The target is thioredoxin.

Target sequence: MADAELENIRKNIYNSILNAKKPEKVKNMEGKSVELNDSNFDQIVNKPGLTVVDFWAEWCAPCRFVSPVLDELAKEYAGKLVLGKLNVDLNPQVSARFMIRSIPTIMFFKDGKPVDTVIGALPKPMIETKIKKNLN

Starting binder sequence: QSYFFMTRENARRLRRKFEELEREGVELTLEELIRIVRRILGISDEGFDSLAEIAFEQGISEEEFVRLFIESRRQ

In silico complex, binder last:
């Protein structure tokens, strides 16, 4: 009985992810990540300042290790950068536009322009170095 | 720089290999699991070491680290 309710909750979460293709009102949640999709990508990354985008997918084990590192940095740099996360399986238009084939891919946008790209899981100090380089 | 990454195709190859081994009832040591993962993904020593370092800083053992690749095929 309880297992069936848990499974239904899991299915609802999955369906919510699939429905992310619809345009959504984007909230600027200081210190938290923003869910990016094909509909809101340009609106968010074209804002002034530094936006860091994490391209990921459910089949990508190394993506699971990088995501917490980026979350820590987003909290540490609250108000100074926007962290966005984009599922490449759910968002083929943005993924194709940037030719994302290997993940994790972490792209850095300054004032709407891509300024750096890292393919693969890298340690926190190296990510932080790139953040600091692009904050000025 | 070469960091640990995956492509959709490499993830599919890994999934198929582990499904095959499961059907055959093959039990593998940790070293054998690592060798299979590295071969299928084509990961350099630097790429593997970098991701392992991140995992170890999070308190994840090497065995847990490798098993996450096996379990990720089901998600």
């Amino acid at each position: 009985m309880a297992d069936a309710e848990l499974e239904n909750i899991r299915k609802n979460i999955y369906n919510s992810i699939l429905n992310a293709k619809k345009p959504e009102k984007v909230k600027n949640m200081e210190g938290k990540s923003v869910e990016l999709n094909d509909s809101n990508f340009d609106q968010i990354v074209n804002k002034p300042g530094l936006t860091v985008v994490d391209f990921w997918a459910e089949w990508c084990a190394p993506c699971r290790f990088v995501s917490p590192v980026l979350d820590e940095l987003a909290k540490e740099y609250a108000g100074k950068l926007v962290l966005g996360k984009l599922n490449v399986d759910l968002n083929p238009q943005v993924s194709a536009r940037f030719m994302i084939r290997s993940i994790p891919t972490i792209m850095f946008f300054k004032d709407g322009k891509p300024v750096d790209t890292v393919i693969g899981a890298l340690p926190k100090p190296m990510i932080e170095t790139k953040i600091k380089k692009n904050l000025n | 720089q070469s960091y640990f990454f995956m492509t959709r195709e490499n993830a599919r190859r890994l999934r198929r290999k582990f499904e095959e081994l499961e059907r055959e009832g093959v039990e593998l040591t940790l070293e054998e699991l690592i060798r299979i993962v590295r071969r299928i993904l084509g990961i350099s020593d630097e790429g593997f070491d970098s991701l392992a370092e991140i995992a170890f800083e999070q308190g994840i053992s090497e065995e847990e680290f490798v098993r996450l690749f096996i379990e990720s095929r089901r998600q």

All structures here are models, and the binding effects estimated from them have not been tested by experiment.

Binder Leu68, in helix 4, rests against target Phe65. Does L68R leave predicted binding intact?

Result: Yes, and it improves it greatly. Arg68 keeps the contact and adds a backbone hydrogen bond with target Arg64. The binder shifts, bringing its Tyr3 and Glu53 against target Pro123 and its Arg73 into a salt bridge with target Glu58. Arginine's long stem plausibly preserves the packing while allowing this new seating. The mutant becomes the incumbent, the design on which further replacements are made.

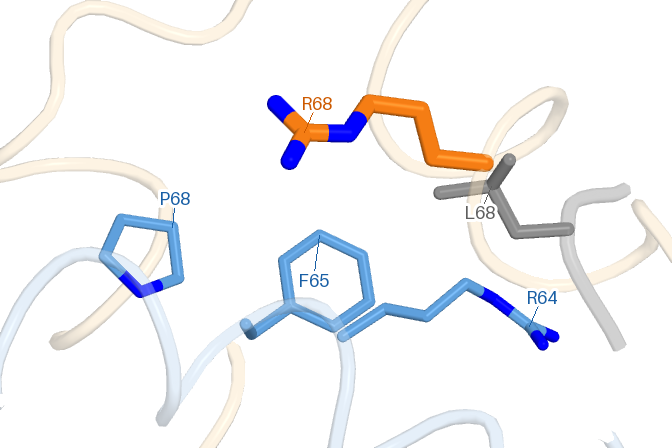
L68R beside target Arg64, Phe65 and Pro68, with the old side chain gray, the new one orange and target residues blue. In every panel, a dashed line is a polar contact in that particular model; only those that persist from model to model count as bonds in the text.

Binder Phe69, in helix 4, touches target Ala61 and Phe65 and has a backbone hydrogen bond with target Arg64. Is F69M a predicted help, a hindrance, or neither?

Result: A large hindrance. Met69 retains only target Ala61, and binder Tyr3 and Glu53 leave target Pro123. A flexible chain probably fills this space less well than a broad ring.

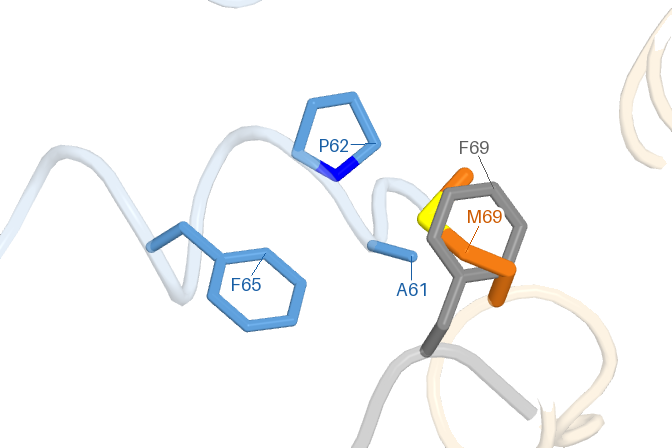
F69M with target Ala61, Pro62 and Phe65.

Binder Leu51 in helix 3 touches target Pro62 and Phe65, loop residue Ile60 shares that phenylalanine, and Glu71 in helix 4 has a backbone hydrogen bond with target Arg64. Going by the predictions, is L51A+I60E+E71P something I'd regret ordering?

Result: Probably; modelled binding gets much worse. Ala51 and Glu60 only graze target Phe65, and Pro71 has no lasting contact. Lost hydrophobic cover and a proline within a helix could both contribute.

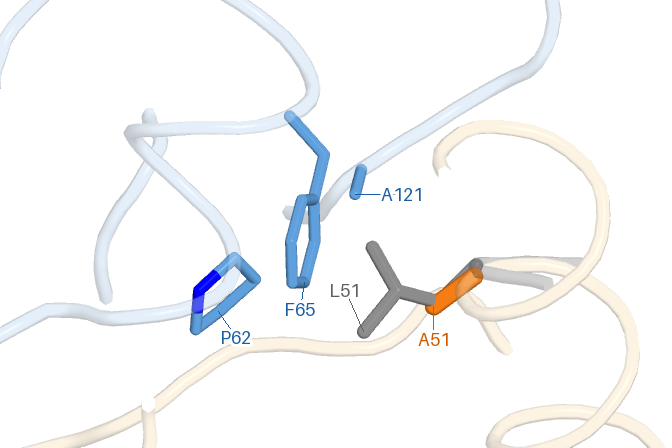
L51A with target Pro62, Phe65 and Ala121.

Binder Tyr3, in the opening loop, lies along target Val118 and Gly120 through Pro123. Binder Glu57 in helix 3 has no steady partner, while Arg73 pairs with target Glu58. Assume Y3L+E57M+R73N is introduced. Is binding predicted to drop?

Result: No, it is predicted to stay level, and the incumbent remains. Leu3 reaches only target Gly120 through Leu122, Met57 finds no partner, and the salt bridge disappears. Those lost contacts may be dispensable, or offset by binder Ser72 meeting target Ala61.

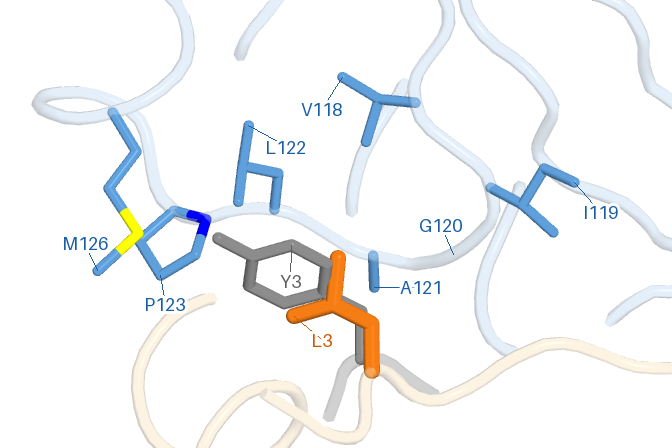
Y3L with target Val118 through Pro123 and Met126.

Like Tyr3, binder Ile54 in helix 3 contacts target Ala121 through Pro123, and it also touches target Phe65. Binder Val66 in helix 4 has no steady contact. Is Y3F+I54F+V66M a weaker or stronger partner in the model?

Result: Much weaker, it appears, with no reliable bound arrangement. A ring at binder position 54 may crowd the interface, but the three effects cannot be separated.

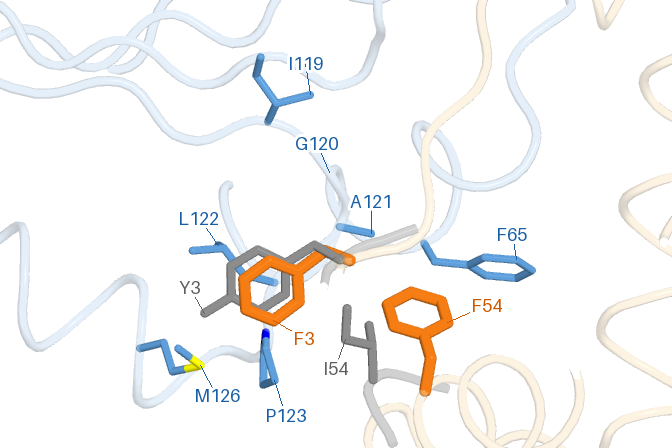
Y3F and I54F with target Phe65, Ile119 through Pro123, and Met126.

Binder Gln58, in helix 3, hydrogen-bonds to the backbone of target Phe65. Is Q58L predicted to bind more tightly than the incumbent?

Result: No; computed binding is far weaker, and the binder cannot be placed with confidence. Leucine's side chain cannot form that hydrogen bond, which is the likely cost.

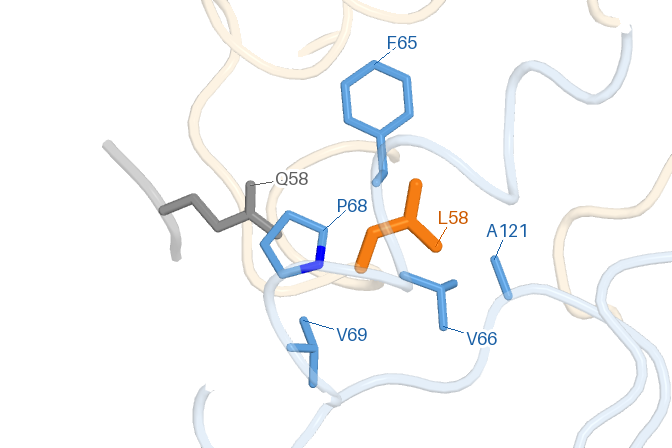
Q58L, overlaid on the incumbent's pose, near target Phe65, Pro68 and Val69.

Binder Arg8, in helix 1, lies against target Trp59 and forms a salt bridge with target Asp89. Does R8V leave predicted binding intact?

Result: No, it impairs it severely, and no convincing complex emerges. Valine lacks the charge for the aspartate and probably the reach to cover the tryptophan.

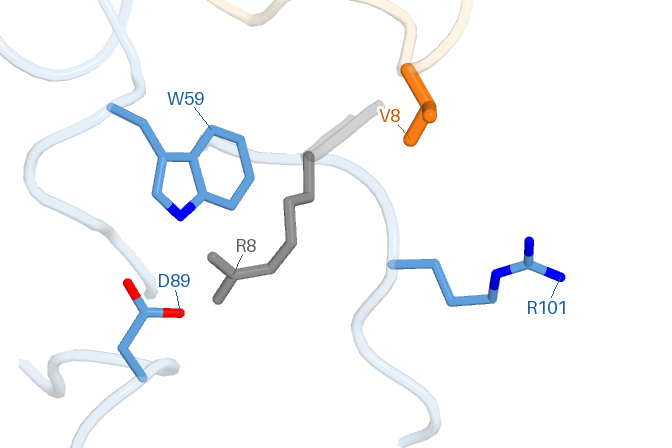
R8V, overlaid on the incumbent's pose, near target Trp59, Asp89 and Arg101.

Binder Phe5, in the opening loop, contacts target Ser102 and Ile119. Binder Glu57 has no regular partner, and Ile60 touches target Phe65. What is the computed verdict on F5R+E57I+I60T: help, hindrance, or neither?

Result: A major hindrance, leaving the binder's placement uncertain. Making two hydrophobic contact residues more polar is a plausible cause, though neither is tested alone.

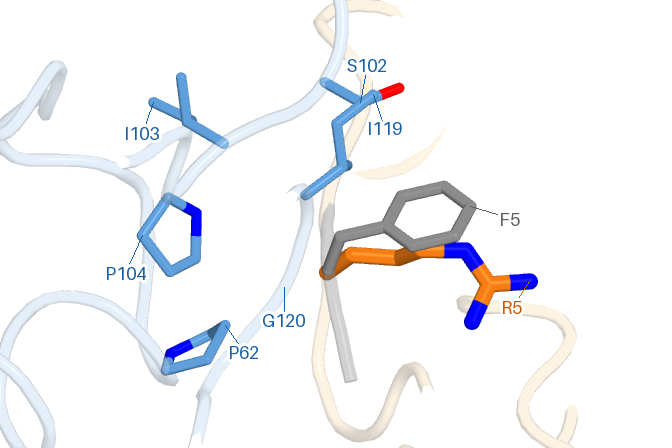
F5R, overlaid on the incumbent's pose, near target Ser102, Pro104 and Ile119.

Binder Gln58 reaches the backbone of target Phe65 with its amide. Is Q58N something I'd regret ordering?

Result: Probably; predicted binding gets much worse, with no dependable docking. Asparagine keeps the amide but is one carbon shorter. Together with Q58L, this suggests that the position needs both hydrogen bonding and reach.

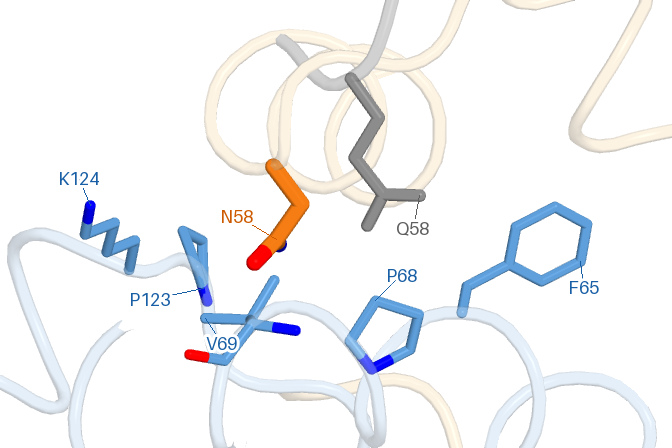
Q58N, overlaid on the incumbent's pose, near target Phe65, Pro68 and Val69.

Binder Phe5 touches target Ser102 and Ile119, Ala11 in helix 1 meets target Trp59, and Glu53 in helix 3 meets target Pro123. Assume F5S+A11F+E53F is introduced. Is binding predicted to drop?

Result: Yes, sharply, and the model settles on no trustworthy complex. Ser5 gives up a large packing surface and Phe11 may crowd the tryptophan, but the blame cannot be apportioned.

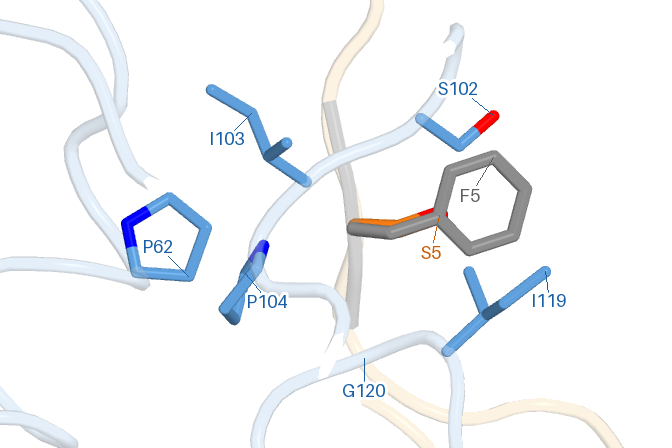
F5S, overlaid on the incumbent's pose, near target Ser102, Pro104 and Ile119.

Binder Phe4, in the opening loop, touches target Pro62 and bonds backbone to backbone with target Ala121. Binder Ile54 spans target Phe65 and Ala121 through Pro123, and Gln58 bonds to target Phe65. Is F4L+I54L+Q58L a weaker or stronger predicted partner?

Result: Far weaker, it appears. The binder shifts, and although Leu4 keeps both interactions, Leu54 and Leu51 lose their hold. Leu58 touches target Phe65 without the hydrogen bond. Since Q58L is harmful alone, the helix 3 replacements are the likelier cause.

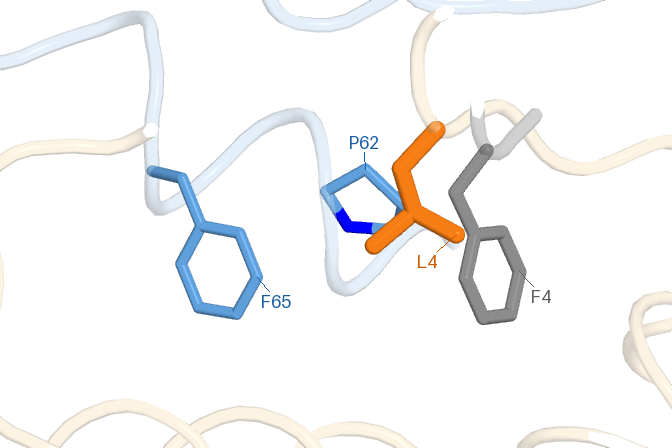
F4L near target Pro62 and Phe65, with the old binder overlaid on the new pose.

Binder Phe5 lies on target Ser102 and Ile119, while Gln58 and the binder's own Phe65, in helix 4, both engage target Phe65. Is F5M+Q58K+F65N expected to bind more tightly than the incumbent?

Result: No; modelled binding is much weaker, with no clear bound position. Removing two aromatic rings and the glutamine amide probably undermines several contacts at once.

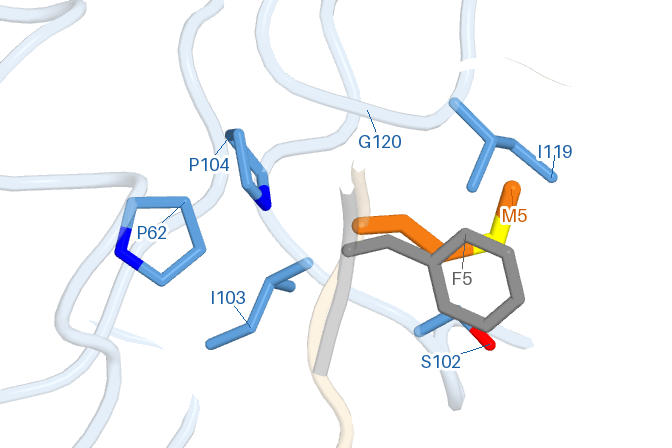
F5M, overlaid on the incumbent's pose, near target Ser102, Pro104 and Ile119.

Binder Phe4 contacts target Pro62 and Ala121, Phe5 contacts target Ser102 and Ile119, and Gly47 in helix 3 has no steady partner. Does F4L+F5Y+G47E leave predicted binding intact?

Result: Yes, and it improves it, making this mutant the incumbent. Leu4 and Tyr5 keep their predecessors' contacts, and Glu47 makes none. Binder Glu53 lets go of target Pro123, and Ile54 of target Leu122. Leucine and tyrosine seem to suit the loop, but the contacts do not explain the gain.

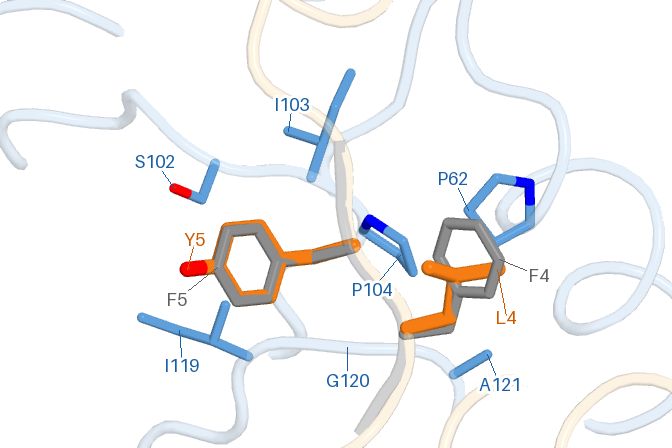
F4L and F5Y with target Pro62, Ser102, Ile119 and Ala121.

Binder Tyr3 now covers target Gly120 through Pro123 and Met126, Leu4 meets target Pro62 and Ala121, and Glu71 touches target Arg64. Is Y3F+L4W+E71K a predicted help, a hindrance, or neither?

Result: A large hindrance. Phe3 keeps the same partners and Trp4 adds target Ala61 and Phe65, but the binder moves and its Leu51 loses target Pro62. Lys71 puts a positive charge near target Arg64. Crowding and repulsion may outweigh the added packing.

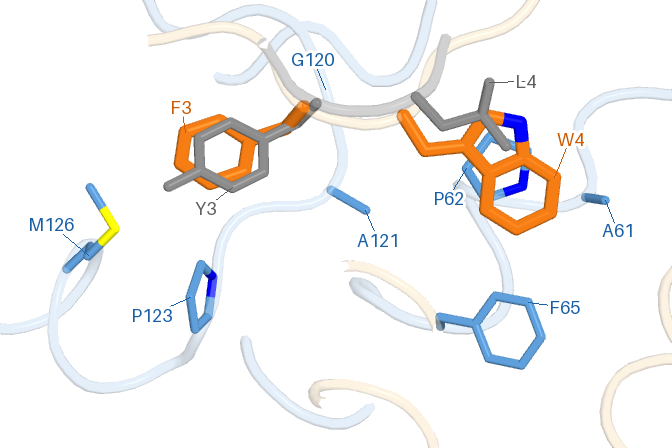
Y3F and L4W near target Pro62, Phe65 and Pro123, with the old binder overlaid on the new pose.

Binder Val37, in helix 2, has no sustained contact with the target. Is V37L something I'd regret ordering?

Result: Probably; predicted binding gets worse. Leu37 also stays off the target, while binder Ile54 regains target Leu122 and Phe69 loses its backbone hydrogen bond with target Arg64. The effect is presumably indirect, perhaps through the binder's internal packing.

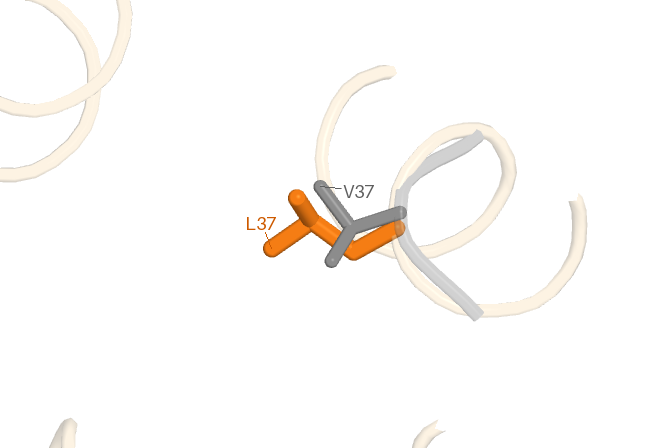
V37L, with the old binder overlaid on the new pose and no target residue near enough to draw.

Binder Met6, in the opening loop, covers target Cys60 through Pro62 and bonds backbone to backbone with target Ile103. Binder Arg68 and Phe69 engage target Arg64 and Phe65, with Phe69 also on target Ala61. Assume M6F+R68N+F69S is introduced. Is binding predicted to drop?

Result: Yes, steeply, and no credible complex is found. Losing the ring at binder position 69 is already costly in F69M. The shorter Asn68 and bulkier Phe6 may add to the damage.

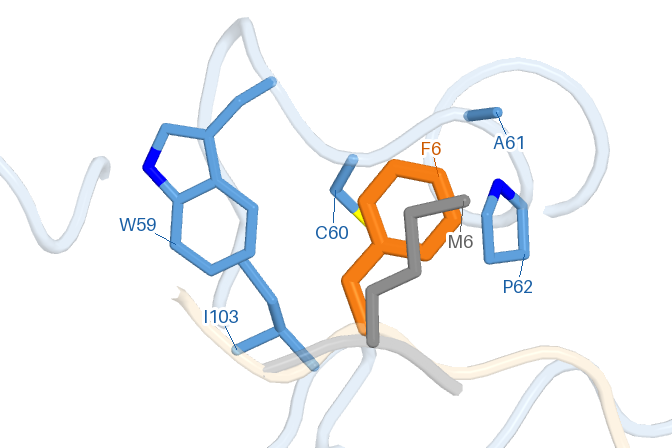
M6F, overlaid on the incumbent's pose, near target Trp59 through Pro62 and Ile103.

Binder Met6 sits against target Cys60 through Pro62 and bonds to target Ile103. Binder Asn10 in helix 1 has no steady contact, and by now neither does Arg73 in helix 4. Is M6L+N10D+R73F predicted to bind more tightly than the incumbent?

Result: Yes, modelled binding is tighter, and all three replacements are kept. Leu6 retains the backbone bond and trades target Ala61 for Trp59, while Asp10 stays free. Binder Phe73 and Ser72 meet target Ala61, and Gln58 adds target Pro68. This packing may outweigh what is lost: the backbone bonds from binder Arg68 and Phe69 to target Arg64, and Phe69's contact with target Phe65. No single replacement can be credited.

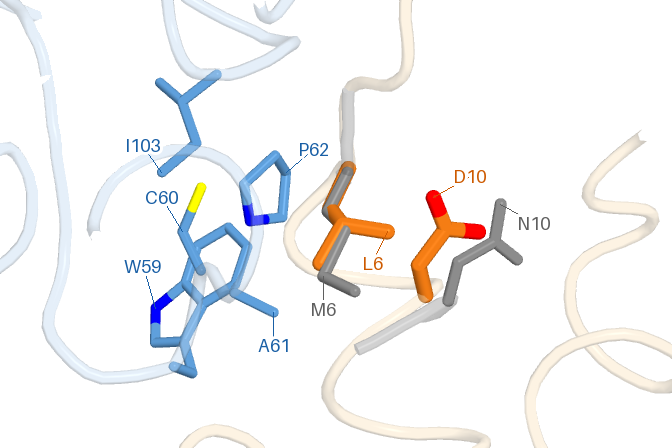
M6L and N10D with target Trp59 through Pro62 and Ile103.

The best design overall carries F4L+F5Y+M6L+N10D+G47E+L68R+R73F and is predicted to bind far better than the starting binder, with a confidently modelled interface.

Final binder sequence: QSYLYLTREDARRLRRKFEELEREGVELTLEELIRIVRRILGISDEEFDSLAEIAFEQGISEEEFVRRFIESFRQ

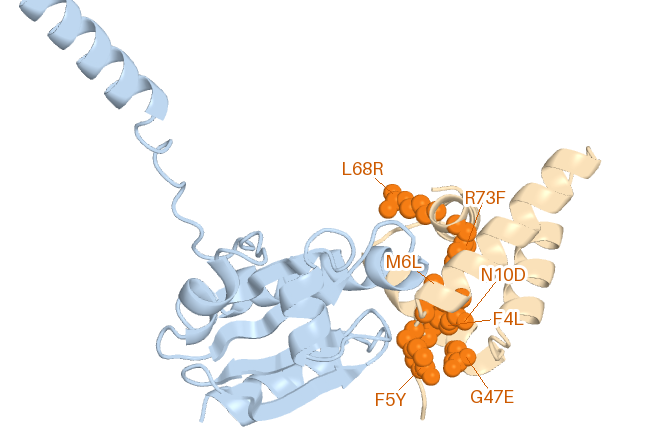
The final complex, with the target pale blue, the binder pale orange and side chains that differ from the start as orange spheres.

What does thioredoxin want from a binder? The predictions favor an opening loop whose backbone bonds to target Ala121 and Ile103, with leucines at binder positions 4 and 6 and an aromatic ring at 5. They favor a long, positive Arg8 for target Trp59 and Asp89, and the full reach of Gln58 for the backbone of target Phe65. That target ring is best surrounded by the binder's hydrophobic Leu51, Ile54, Ala55, Ile60 and Phe65, joined by Arg68, while binder Phe69 and Phe73 cover target Ala61.

The predictions argue most directly against swapping binder Arg8, Gln58 or Phe69, or enlarging Val37. Less certainly, since the evidence comes from combined replacements, they discourage small or polar residues in place of the hydrophobic ones around target Phe65, extra bulk at binder positions 4, 6, 11 and 54, and proline or lysine at 71, beside target Arg64.